Client: My target is a universal stress protein from Chloroflexota, possibly just one domain of it.
Target sequence: MLKNILVPLDGSQVAERALDYAEQIIDPEGKLTLLTVIDVPDYPAAMFYPAGIATYELSKETAQHELIPQAQEYLKKIASNLMQKGLQNVRTEAIIGEPASSIVEKADQLAVDAIVMSTHGRTGVSRWLFGSVANKVLNSTERPIFIIPVKR
Starting minibinder, 73 residues: MSKEYSYKIKADRLVLGFDEKEMDELYRRLAKVAAKYNPDISEEEAYEKFKKAFDISDKDPNDDEEVMKVFNN

In silico complex, binder last:
Amino acid sequence: MLKNILVPLDGSQVAERALDYAEQIIDPEGKLTLLTVIDVPDYPAAMFYPAGIATYELSKETAQHELIPQAQEYLKKIASNLMQKGLQNVRTEAIIGEPASSIVEKADQLAVDAIVMSTHGRTGVSRWLFGSVANKVLNSTERPIFIIPVKR
Amino acid sequence: MSKEYSYKIKADRLVLGFDEKEMDELYRRLAKVAAKYNPDISEEEAYEKFKKAFDISDKDPNDDEEVMKVFNN
């Protein structure tokens, strides 16, 4: 089966459905990398220069000191559960960046066999961050990608 | 067809480096999970849909609309 899979996660149960697919198609000795990308939005600050800069700096500080540790702890719990199920090699990464480009760059850096990620369903009611990210990754990566549909 | 099964797949056998037996095993493993989450579809139906999705991906791997339509039909 596949030997090197990247699974982007955002802390939602919706994104975690991708794990069941990745778990089923990965070799037991394969490498599974769990990735959370914390987006610090580049506020359209050209119109609000002083406020936009202050908001960006505050958001970056919050991501470094509050969100990254939380994301890493979240990923660590998932990795522990997967290893209890028999996966030998589960890695976790939490990084700051633009989600779509960070996922594509990480997949290239790791030379993954596939990216497995979910998107939200057609209802459009959710503000789940990874919905548009999944489509951007699909359009930007040269690597195999499996986008898993999720109902709300 | 049900839109709840709209998988988006950009991959083919040549990109994965799998022979026909390995690809068949992949379709069956994906189908097993799909049937778990979608009680209205059997494993065999899901298997056939994944097999079709990979065939279409080979034709134009950058055509998102074509790939996205496999499970909507």
What is the site like?

Consultant: It combines a target helix carrying D20, Y21, Q24 and I25, a strand from I145 to I148, and nearby L138, P144 and M1. The binder pairs its own strand with the target's and lays its first helix against the target helix. All structures and outcomes here are computed predictions, not measurements.

Client: Does swapping binder K10->V and K32->E together weaken binding?

Consultant: Yes, it is predicted to, and no reliable pose emerges. Binder K10 pairs with target I145, packs on L138 and hydrogen bonds to the backbone of L138 and T141. Valine has no side-chain donor, a plausible cost, though the swap at K32, which only grazes target Q24, may contribute.

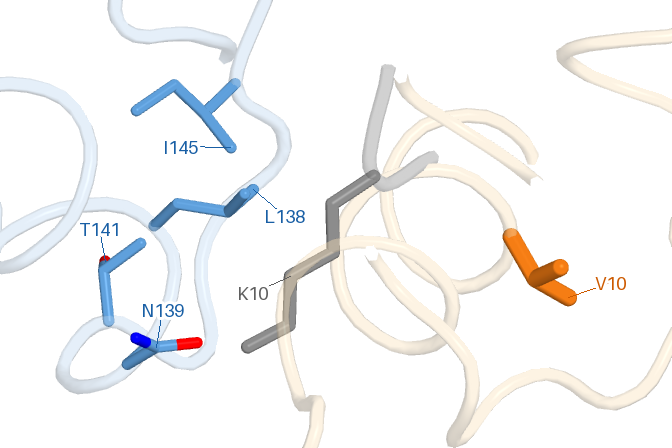
K10->V overlaid on the earlier pose near target L138, T141 and I145, with the old side chain gray, the new orange and the target blue. The close-ups each come from a single predicted structure, whose polar contacts are dashed; a bond that most other predictions lack is treated as absent in the text.

Client: Is L26->K an improvement or a regression against the best design so far?

Consultant: A large predicted regression, with no dependable pose. L26, in the binder's first helix, packs on target I25. Lysine probably puts a charge where a nonpolar contact is needed.

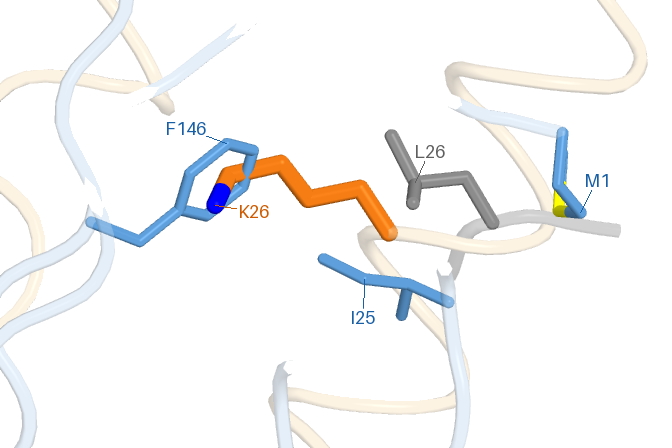
L26->K overlaid on the earlier pose near target M1, I25 and F146.

Client: What is the expected effect of L30->N?

Consultant: It is expected to diminish binding sharply, leaving the pose uncertain. One helical turn along, binder L30 touches both target I25 and F146. Polar asparagine is likely a poor partner for those greasy side chains.

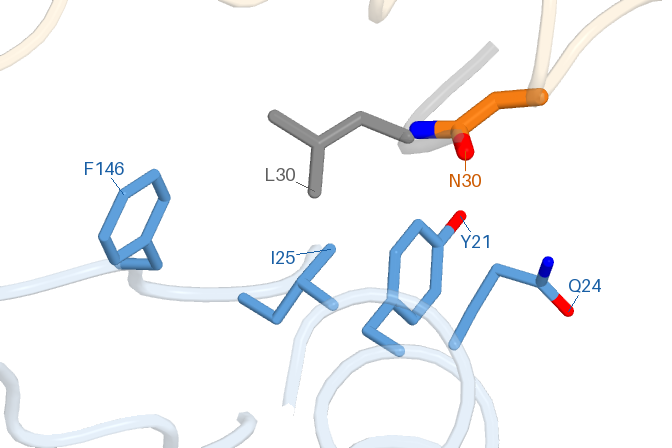
L30->N overlaid on the earlier pose near target Y21, I25 and F146.

Client: Does L16->F with F50->L improve or worsen binding?

Consultant: It greatly worsens predicted binding, and no convincing complex forms. Binder loop residue L16 rests on target P144, while F50, in the second helix, only brushes target Y21. A ring could crowd the loop, or the smaller leucine could loosen the binder's fold; this pair cannot tell us which.

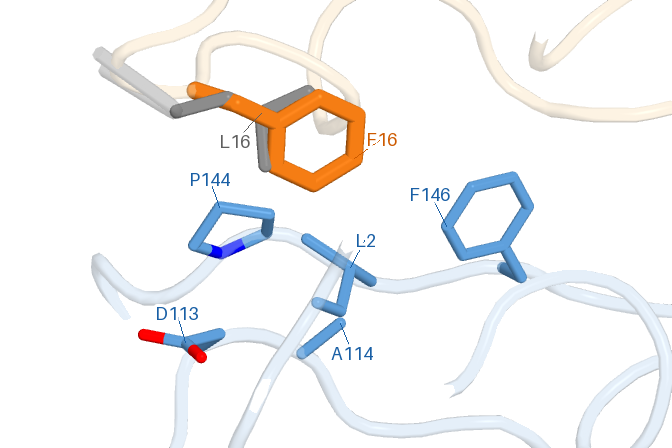
L16->F near target L2, P144 and F146.

Client: Give a verdict on E25->F with V33->H: tighter, looser or the same?

Consultant: Much looser, by prediction, without a settled pose. Both sit in the binder's first helix, E25 against target M1 and V33 against D20, Y21 and Q24. Histidine may be too bulky for valine's niche, but losing the glutamate could matter as much.

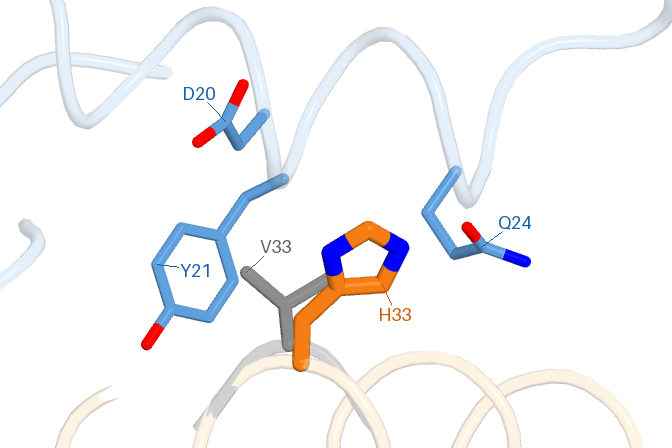
V33->H overlaid on the earlier pose near target D20, Y21 and Q24.

Client: What impact does F50->Y have?

Consultant: Predicted binding strength decreases, and the pose becomes unreliable. Binder F50's faint contact with target Y21 hardly explains that. Perhaps the added hydroxyl lands in nonpolar surroundings with no partner.

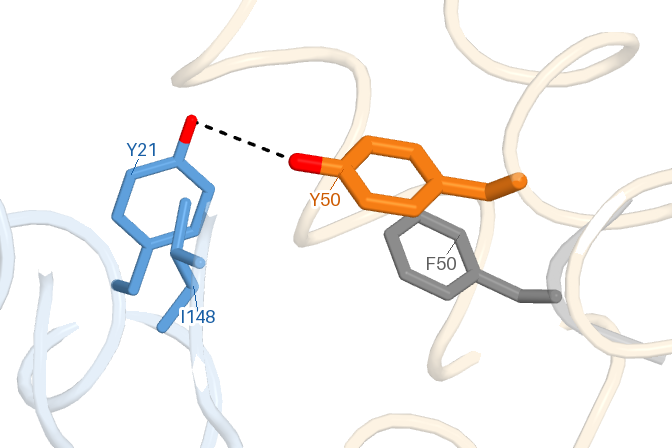
F50->Y near target Y21 and I148.

Client: Does E25->K weaken binding?

Consultant: Yes, severely in the prediction, which finds no firm pose. Binder E25's only steady contact is packing on target M1. Lysine could offer similar packing, so I suspect the reversed charge.

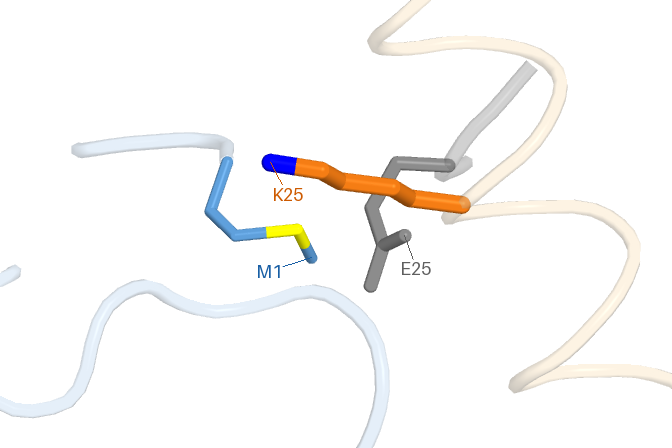
E25->K beside target M1.

Client: Is K32->N with F50->Y an improvement or a regression?

Consultant: A predicted regression, again lacking a trustworthy pose. Binder K32 and F50 only skim target Q24 and Y21, respectively. F50->Y alone gives a similar setback, so asparagine shows no sign of rescuing it.

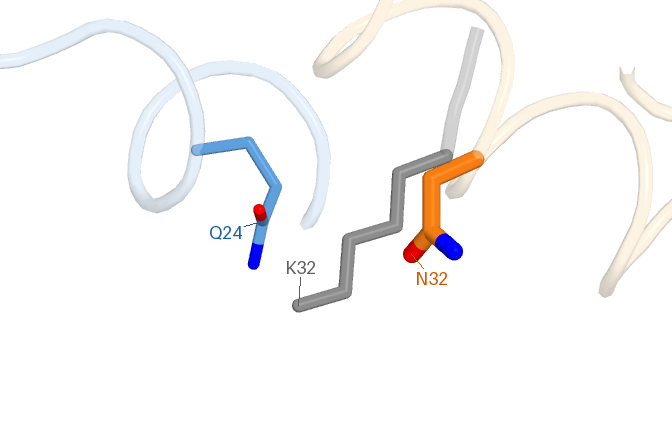
K32->N beside target Q24.

Client: What should I expect from E25->Q?

Consultant: It is expected to diminish binding, though less than lysine, and its placement against target M1 is uncertain. Glutamine keeps nearly the same shape but drops the charge. That suggests the acid matters, perhaps for the target's nearby amino terminus or the binder's own helix.

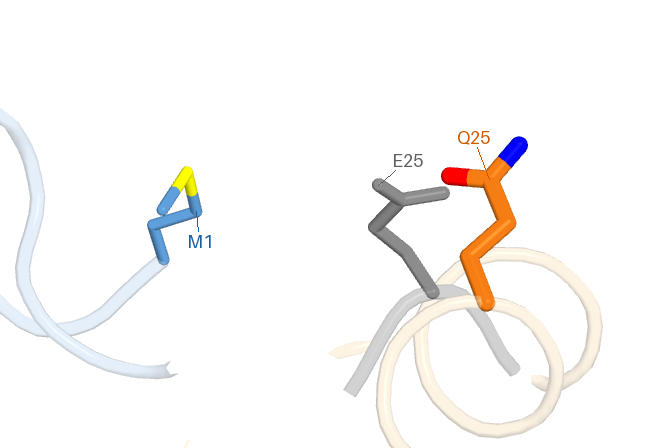
E25->Q beside target M1.

Client: Does D64->F improve or worsen binding?

Consultant: It improves predicted binding and becomes the best design so far. Position 64, in the binder's third helix, packs on target L138 before and after. An aromatic ring likely suits that leucine better than a carboxylate, which prefers water. Binder Y5 also gains contact with target K151.

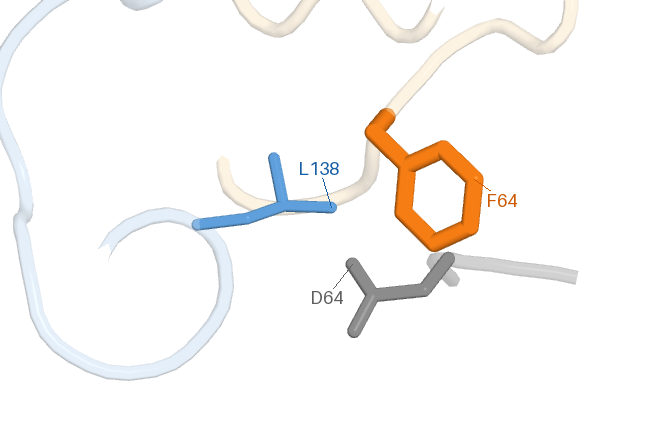
D64->F beside target L138, with the old binder overlaid on the new pose.

Client: With F64 in place, is K8->Y tighter, looser or the same?

Consultant: About the same, as modelled, so it is not kept. This binder strand position retains its backbone hydrogen bond with target I147 and its packing on L138 and I147. Tyrosine loses lysine's hydrogen bond to target N135 but reaches F130, apparently an even trade.

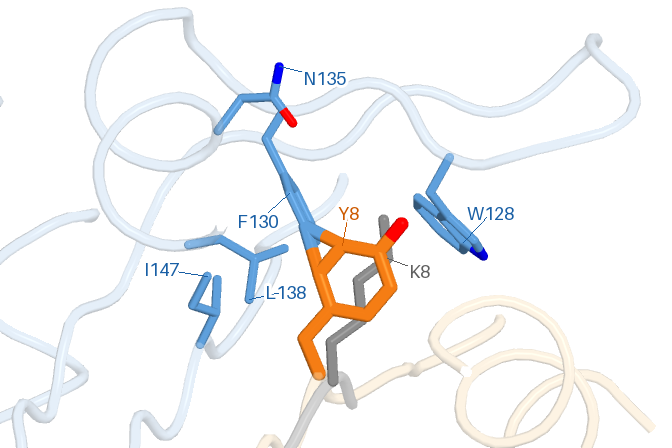
K8->Y among target F130, N135, L138 and I147.

Client: What is the impact of R29->N with N38->W?

Consultant: Predicted binding strength decreases steeply, with no credible pose. Binder R29 lies across target M1, Q24 and I25 and hydrogen bonds to Q24's backbone; asparagine is probably too short for all that. Loop residue N38 scarcely meets target K151, but a bulky tryptophan there could also interfere.

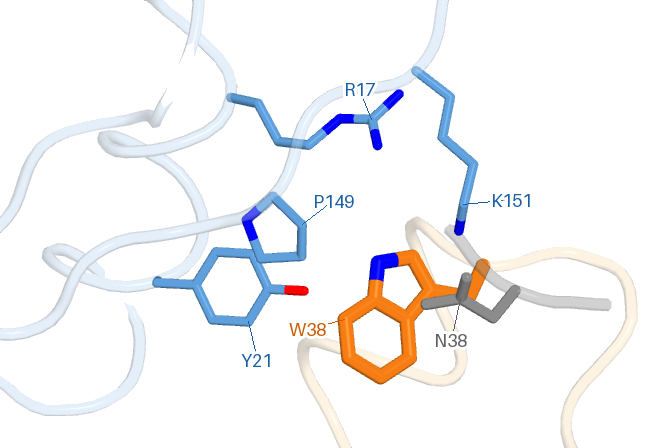
N38->W overlaid on the earlier pose near target R17, Y21 and K151.

Client: Does L26->A with K32->L weaken binding?

Consultant: Yes, a large loss is predicted, and the pose is unresolved. Alanine would leave less side chain against target I25, whereas binder K32 has little contact with Q24 to lose. Together with L26->K, this suggests position 26 needs nonpolar bulk, although the swaps are not separated here.

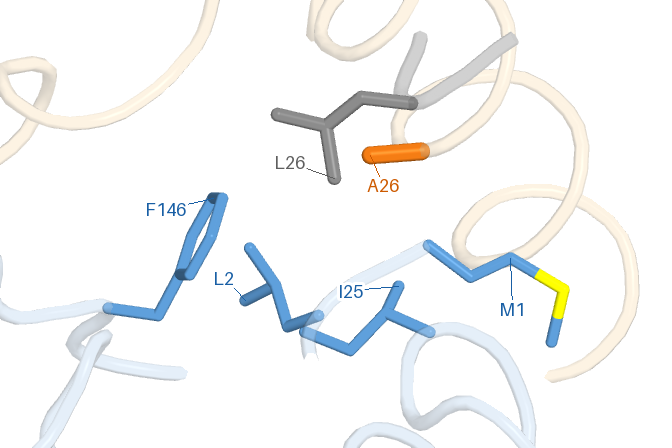
L26->A near target M1, I25 and F146.

Client: Is E4->R an improvement or a regression?

Consultant: Neither; it is predicted to perform on par and is set aside. Binder loop residue E4 forms a salt bridge with target K151 in the starting design, but in the best design so far it only grazes T119, P149 and V150. Arginine merely brushes K151, so such loose contact may explain the tolerance.

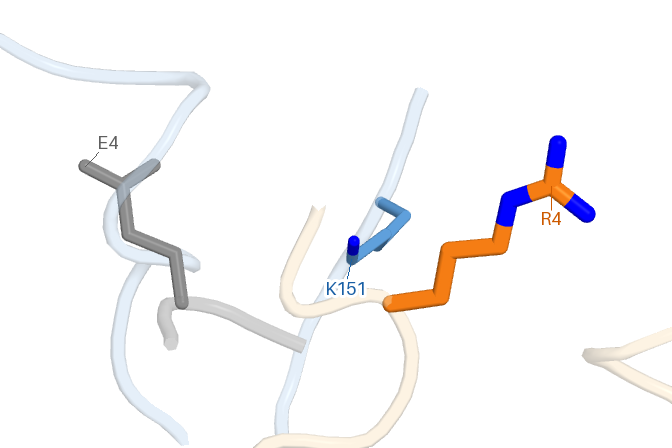
E4->R beside target K151, with the old binder overlaid on the new pose.

Client: What is the expected effect of S6->Q with Y37->T?

Consultant: It is expected to diminish binding greatly, with no clear pose. Binder Y37, on the first helix, packs on target R17, D20 and Y21 and hydrogen bonds to D20. Threonine probably cannot reach that far. Loop residue S6 lightly touches target T119, I147 and P149, where a longer glutamine might also crowd.

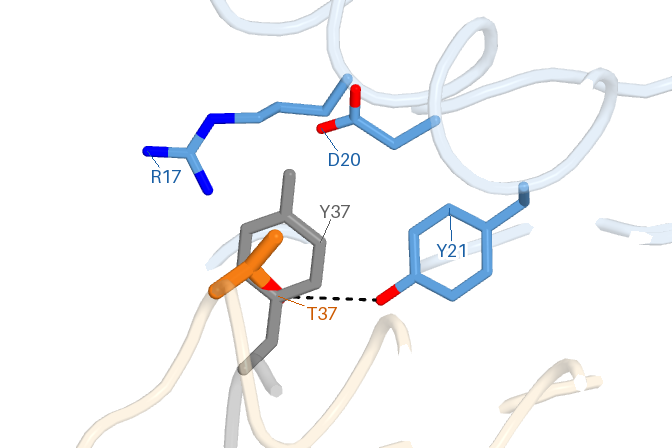
Y37->T near target R17, D20 and Y21.

Client: Does K8->Y with M68->A improve or worsen binding?

Consultant: It improves predicted binding, and both swaps join F64 in the best design so far. Binder Y8 keeps the contacts with target L138 and I147 and gives up the bond to N135. Position 68, in the third helix, has no steady target contact either way. Since K8->Y alone looks neutral, the gain presumably involves M68->A, by itself or with tyrosine, but the contacts do not show how.

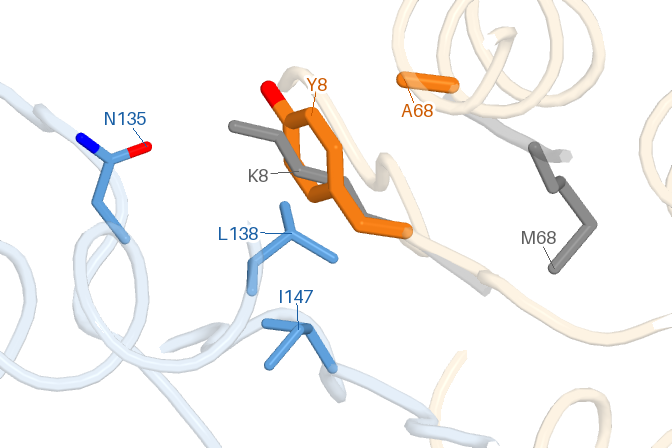
K8->Y with M68->A, shown with target N135, L138 and I147.

Client: And D12->T with K32->I: tighter, looser or the same?

Consultant: Tighter, by prediction, so both are kept. Binder loop position 12 makes no lasting target contact, and position 32 still only skims target Q24. Binder L30 regains the packing on target F146 that it has in the starting design. The effect may be indirect, and neither swap can be credited alone.

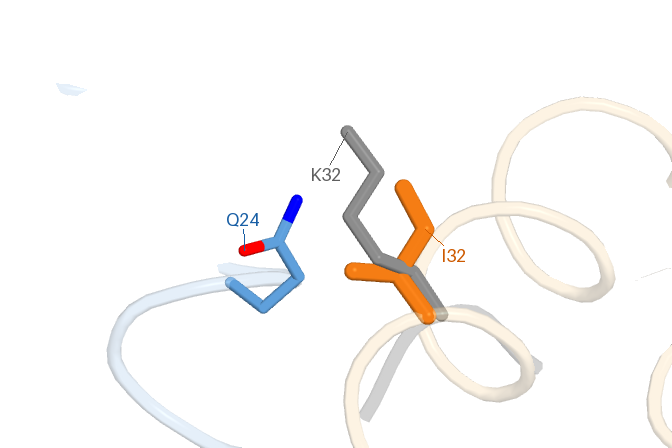
K32->I beside target Q24.

Client: Which design is best overall?

Consultant: This last variant, carrying K8->Y, D12->T, K32->I, D64->F and M68->A. It is predicted to bind far better than the start, with a confidently modelled interface.
Final sequence: MSKEYSYYIKATRLVLGFDEKEMDELYRRLAIVAAKYNPDISEEEAYEKFKKAFDISDKDPNDFEEVAKVFNN

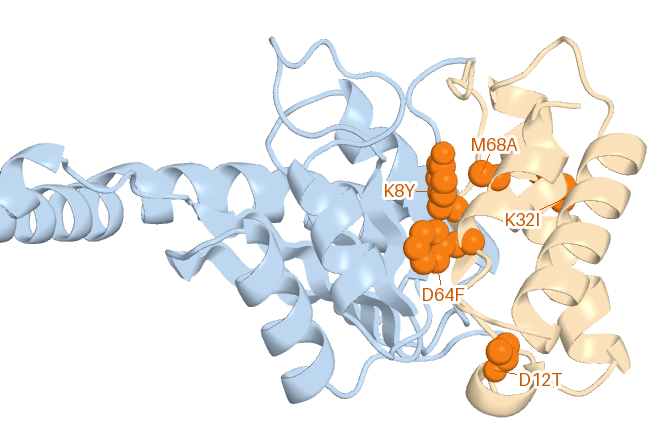
The final complex, with the target pale blue, the binder pale orange and side chains that differ from the start as orange spheres.

Client: What does this target want from a binder?

Consultant: The predictions favor a strand paired with target I145 and I147, with binder K10 reaching the backbone of L138 and T141, and nonpolar cover for L138, as F64 provides. Lysine and tyrosine both serve at binder position 8.

They also favor leucines at binder 26 and 30 against the patch of target I25 and F146, and an acid at 25 beside target M1. Binder R29 and Y37 supply long side chains that both pack and hydrogen bond, to target Q24 and D20 respectively. These look worth preserving, along with compact V33 and L16, though all four are changed only in paired variants.

The predictions argue against polar or charged residues at binder 26 and 30, removing the acid at 25, and adding a hydroxyl to F50. Peripheral binder positions 4, 12, 32 and 68 appear to offer more room for change.